# Substitutions in a nanobody against a DUF1330 protein

The target is a DUF1330 domain-containing protein from Rhodobacterales.

Target sequence: MSYTRMNYIEYASEEIADELEKAYTVNGPRNFPDALCLVFLRTGPTTASLTSVYPSKESYERATEQRKKSMKNHEGKIVSVRAEEGIASTFVIKQE

The site comprises helical residues Lys22, Thr25, Val26, Asn27, Pro29 and Arg30, a loop from Phe32 to Ala35, strand residues Leu36 to Leu38, and the loop residue Glu96. The binder is a 112-residue nanobody, numbered sequentially rather than by an antibody convention.

Starting binder sequence: EVQLVESGGGLVQAGGSLRLSCVASGITSNLKYMAWYRQPPGNERDWVATIFRDVTAYADSVKGRFTVSRDNAKNTLYLQMNSLEPEDTATYYCWDWNRNIWGQGTLVTVSS

All structures and outcomes described here are computed, and none comes from experiment. Each mutant is compared with its parent, the best design up to that point. Substitutions are always in the binder.

## 1. Phe52Tyr

Binder Phe52, in CDR2, rests against target Thr25. Replacing it with tyrosine is predicted to boost binding, and this mutant becomes the parent. Tyr52 keeps the contact, and binder Val55 now meets Thr25 too. The added hydroxyl shows no hydrogen bond to the target, so the benefit may come from a small adjustment of CDR2 against the helix.

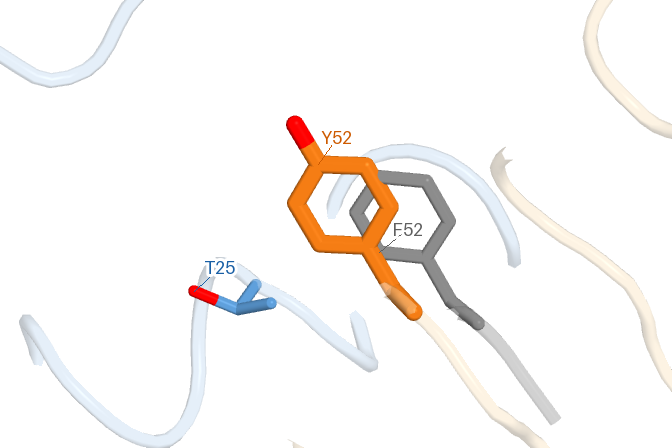
Phe52Tyr beside target Thr25, with the old side chain in gray, the new one in orange and target residues in blue. Dashes in these pictures mark polar contacts in a single prediction; the discussion ignores those that don't recur across predictions.

## 2. Tyr33His

Binder Tyr33, in CDR1, hydrogen-bonds to the backbone of target Val26 and lies against Val26 and Pro29. Histidine here is predicted to diminish binding sharply. No reliable bound arrangement emerges. The smaller, more polar ring probably cannot reproduce tyrosine's reach and nonpolar surface.

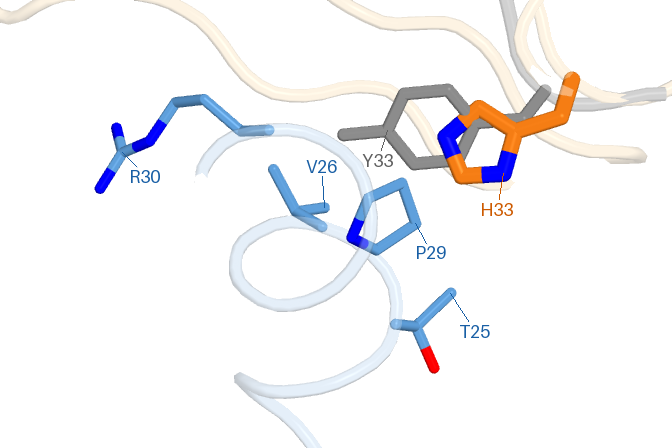
Tyr33His with target Thr25, Val26, Pro29 and Arg30.

## 3. Ser29Gly

In the parent, CDR1 residue Ser29 touches target Glu96 and hydrogen-bonds to it. With glycine, predicted binding is essentially unchanged, and the parent is retained. Gly29 has no persistent target contact, suggesting that the serine's hydrogen bond contributes little.

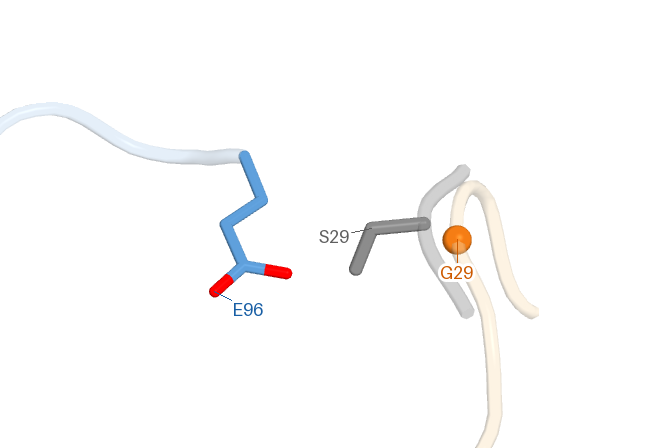
Ser29Gly near target Glu96.

## 4. Ala57Gly and Asn100Arg

Binder Ala57, in CDR2, sits against target Val26, while Asn100, in CDR3, only grazes target Pro33 and Asp34. Together the substitutions are predicted to boost binding, and both are carried forward.

Arg100 hydrogen-bonds to the backbone of target Asp34, and Gly57 just brushes Val26. Binder Val55 gains contact with target Lys22, while binder Trp95 loses contact with target Arg30. A long, positive side chain plausibly suits the loop's backbone carbonyls, but the two contributions cannot be separated.

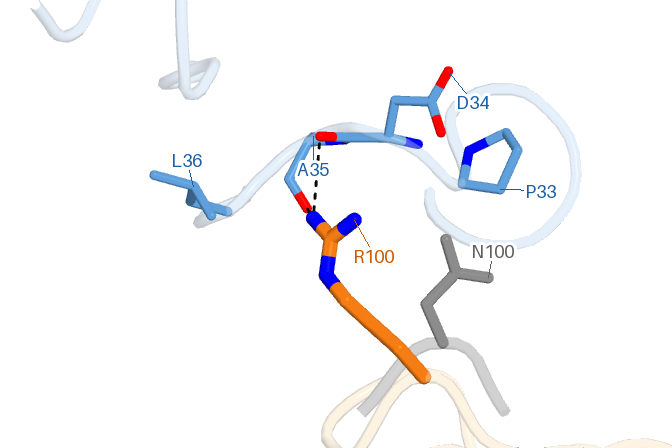
Asn100Arg with target Pro33, Asp34, Ala35 and Leu36.

## 5. Tyr33Leu

Leucine replaces binder Tyr33, which contacts target Val26 and Pro29 and bonds to the Val26 backbone. The change is predicted to diminish binding. Leu33 retains only the Pro29 contact, and binder Val55 leaves target Lys22. Leucine offers nonpolar surface but cannot supply the side-chain hydrogen bond, which likely accounts for part of the loss.

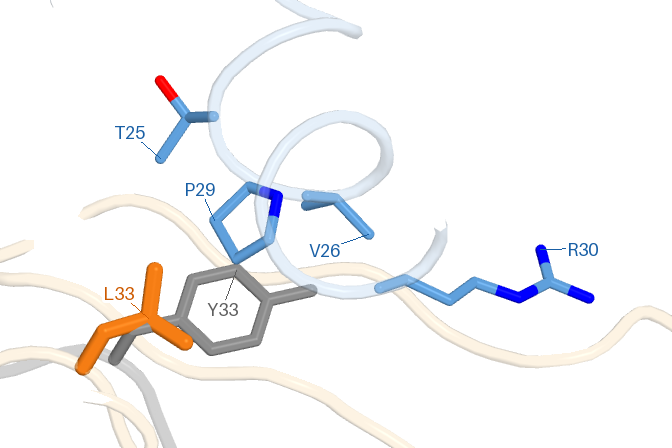
Tyr33Leu with target Thr25, Val26, Pro29 and Arg30.

## 6. Ser29Gly

The same substitution as in mutant 3 is made in the current parent, where binder Ser29 has no lasting contact with the target. Predicted binding stays about level, and the parent stands. Gly29 makes no lasting contact either, consistent with a dispensable side chain.

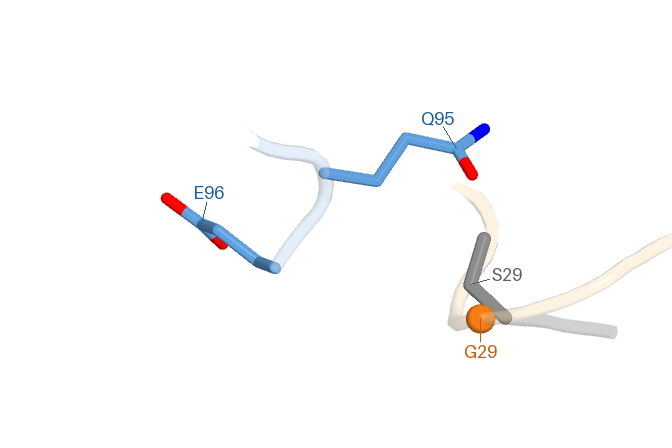
Ser29Gly near target Gln95 and Glu96.

## 7. Ser29Gly, Asn30Arg, Lys32Gly and Arg53Gln

Binder Lys32, in CDR1, forms a salt bridge with target Glu96. Binder Ser29 and Asn30 in CDR1 and Arg53 in CDR2 make no stable target contacts. The combination is predicted to boost binding and becomes the new parent.

The salt bridge disappears, Gly29 and Arg30 of the binder only skim Glu96, and Gly32 and Gln53 have no consistent partner. These contacts do not explain the gain. Ser29Gly alone was neutral, and none of the other three substitutions is isolated.

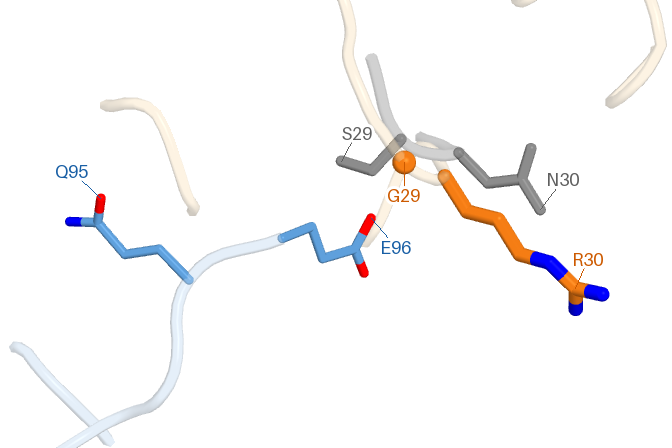
Ser29Gly and Asn30Arg near target Gln95 and Glu96.

## 8. Arg30Asn, Tyr52Glu, Val55Phe and Thr56Leu

Binder Tyr52 and Val55 both lie against target Thr25. Binder Arg30 lightly touches target Glu96, and Thr56 lightly touches target Val26. This mutant is predicted to diminish binding substantially.

Glu52 and Phe55 still meet Thr25, Leu56 still grazes Val26, and Asn30 has no regular contact. So similar a pattern leaves the cause unclear. Exchanging an aromatic ring for a charge at 52, or adding bulk at 55, could be unfavorable.

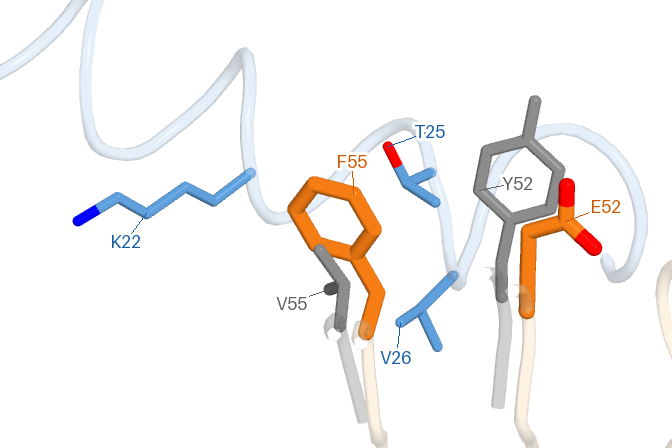
Val55Phe and Tyr52Glu with target Lys22, Thr25 and Val26.

## 9. Thr28Gly, Arg30Ser, Gly57His and Arg100Phe

Binder Arg100 hydrogen-bonds to the backbone of target Ala35 in this parent. Binder Thr28 and Arg30 brush target Glu96, and Gly57 brushes target Val26. The four substitutions are predicted to diminish binding greatly, and the complex cannot be modelled with confidence. Phenylalanine cannot donate arginine's hydrogen bond, and histidine may crowd Val26, though neither effect is tested separately.

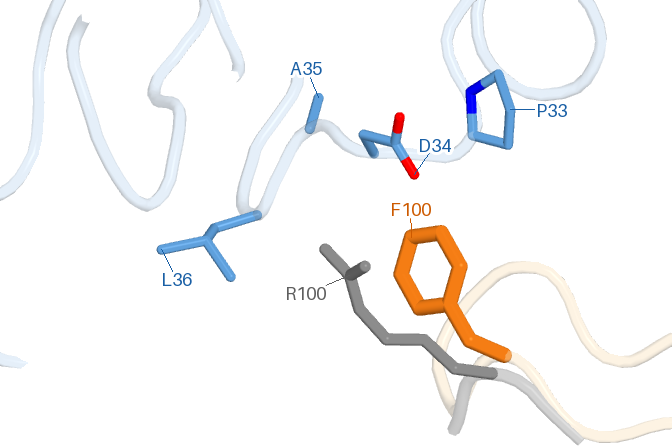
Arg100Phe, with the mutant laid onto the parent's pose, beside target Pro33, Asp34, Ala35 and Leu36.

## 10. Tyr33Leu and Val55Asp

Binder Tyr33 engages target Val26 and Pro29, while Val55 adjoins target Thr25. Changing both is predicted to diminish binding severely. Leu33 again keeps only Pro29, and Asp55 remains against Thr25. The drop exceeds that for Tyr33Leu alone, hinting that a carboxylate is poorly suited to position 55, although the two mutants have different parents.

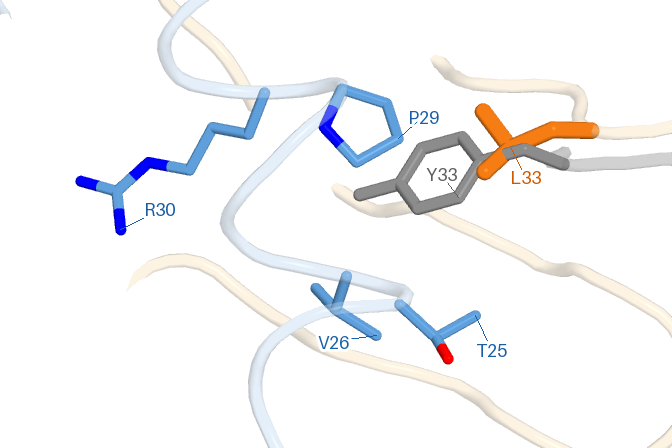
Tyr33Leu with target Thr25, Val26, Pro29 and Arg30.

## 11. Tyr33Val

Valine takes the place of binder Tyr33, the partner of target Val26 and Pro29. It is predicted to diminish binding by a wide margin. Val33 touches Pro29 but neither contacts Val26 nor bonds to its backbone. The short, branched side chain probably leaves much of the ring's space empty.

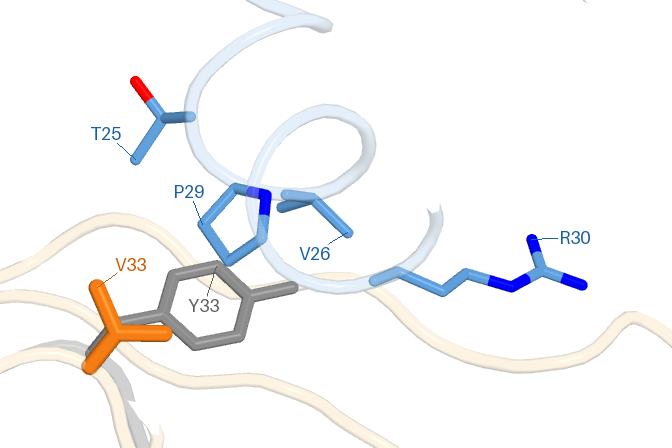
Tyr33Val with target Thr25, Val26, Pro29 and Arg30.

## 12. Tyr33Asn

Here a small amide replaces the binder tyrosine that bonds to target Val26 and covers Val26 and Pro29. The substitution is predicted to diminish binding.

Asn33 bonds to the backbone of target Thr25 instead and loses both nonpolar contacts. Binder Trp97, in CDR3, gains contact with target Arg30 but gives up its hydrogen bond to the target Pro29 backbone and its contacts with Ala35 and Leu38. Position 33 thus appears to influence how CDR3 is seated.

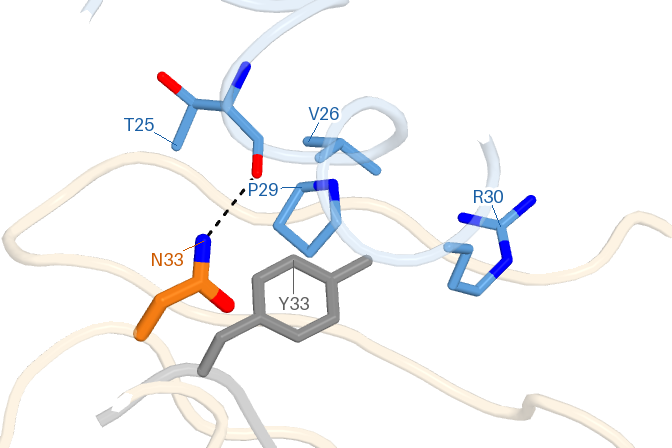
Tyr33Asn with target Thr25, Val26, Pro29 and Arg30.

## 13. Tyr33Phe

This substitution removes only the hydroxyl from binder Tyr33, which bonds to the target Val26 backbone and rests on Val26 and Pro29. The mutant is predicted to diminish binding.

Phe33 lies against target Pro29 and Arg30, and binder Thr50 now bonds to the Val26 backbone, evidently without compensating in full. The hydroxyl likely both supplies a bond and holds the ring over Val26.

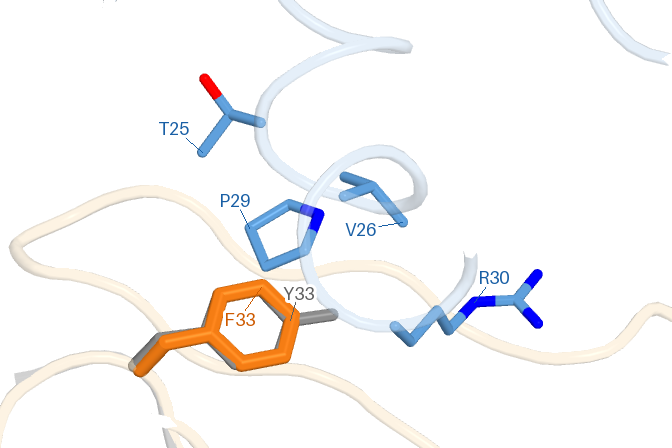
Tyr33Phe with target Thr25, Val26, Pro29 and Arg30.

## 14. Gly29Ser, Thr50Arg, Thr56Pro and Arg100Tyr

Binder Thr50, in CDR2, sits against target Val26, and Arg100 bonds to the target Ala35 backbone. Binder Gly29 and Thr56 make glancing contacts with target Glu96 and Val26, respectively. This set is predicted to diminish binding markedly.

No dependable pose is found. Arginine at 50 may be too large and polar for Val26, proline may distort CDR2, and position 100 loses its charge. Any of these could contribute.

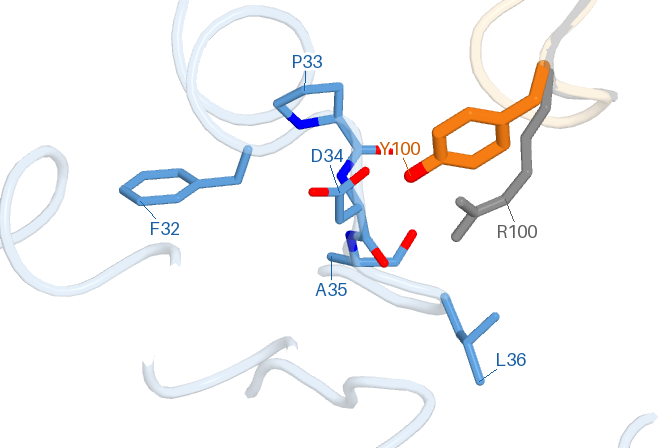
Arg100Tyr, with the mutant laid onto the parent's pose, beside target Phe32, Pro33, Asp34, Ala35 and Leu36.

## 15. Arg100Lys

Lysine replaces binder Arg100, which hydrogen-bonds to the backbone of target Ala35. Predicted binding is much the same, and the parent keeps its arginine. Lys100 bonds to the backbone at both target Pro33 and Ala35. A long, positively charged donor seems sufficient, with no specific need for a guanidinium group.

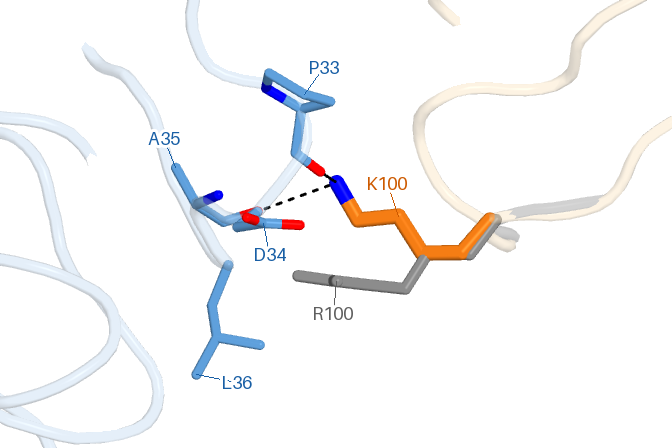
Arg100Lys with target Pro33, Asp34, Ala35 and Leu36.

## 16. Gly57Ala and Arg100Asn

Binder Gly57 scarcely touches target Val26, and Arg100 bonds to the target Ala35 backbone. Restoring both starting residues is predicted to diminish binding strongly.

Ala57 regains fuller contact with Val26, whereas Asn100 only grazes target Pro33 and Asp34. The result agrees with mutant 4 and fits a loss of reach and charge at 100, although a preference for glycine at 57 remains possible.

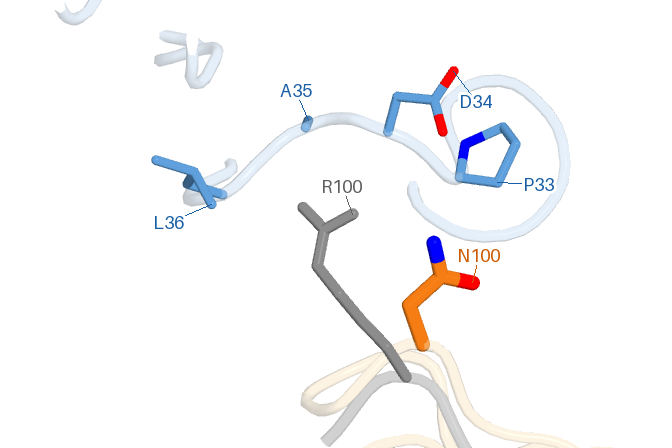
Arg100Asn with target Pro33, Asp34, Ala35 and Leu36.

## Final design

The best design is mutant 7, which carries Ser29Gly, Asn30Arg, Lys32Gly, Phe52Tyr, Arg53Gln, Ala57Gly and Asn100Arg. Its interface is modelled with confidence, and it is predicted to bind far better than the starting nanobody.

Final binder sequence: EVQLVESGGGLVQAGGSLRLSCVASGITGRLGYMAWYRQPPGNERDWVATIYQDVTGYADSVKGRFTVSRDNAKNTLYLQMNSLEPEDTATYYCWDWNRRIWGQGTLVTVSS

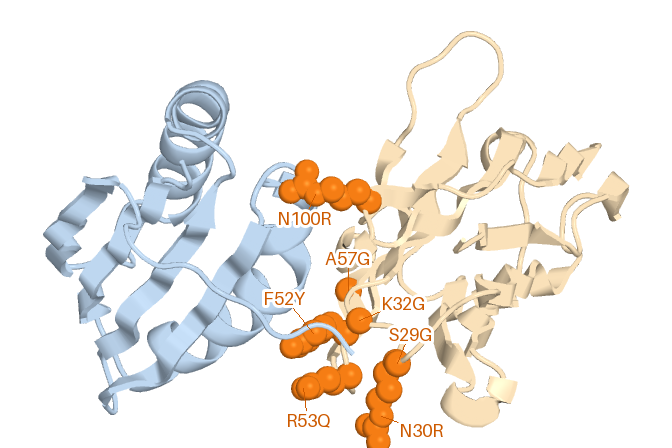
The final complex, with the target in pale blue, the binder in pale orange and side chains that differ from the start as orange spheres.

## What the predictions favor

At the target helix, the predictions favor tyrosine at binder position 33, combining a ring against Val26 and Pro29 with a hydrogen bond to the backbone. Histidine, leucine, valine, asparagine and phenylalanine all fall short. Target Thr25 is best served by binder Tyr52, with Val55 alongside, and target Val26 also meets binder Thr50 and framework residue Trp47.

Two CDR3 tryptophans extend the interface. Binder Trp95 contacts target Arg30 and Pro33, while Trp97 bonds to the target Pro29 backbone and contacts Pro29, Ala35 and Leu38. None of the three tryptophans is varied, so their importance is inferred from contacts alone. At binder position 100, the favored side chain is arginine or lysine, able to reach the target backbone around Ala35, in designs that also carry Gly57.

Polar contacts with target Glu96 appear dispensable. Besides replacing Tyr33, the changes to avoid are acidic residues at binder 52 or 55, bulky residues at 50, 55 or 57, proline at 56, and uncharged residues at 100. These cautions are tentative, since each rests on mutants with several substitutions.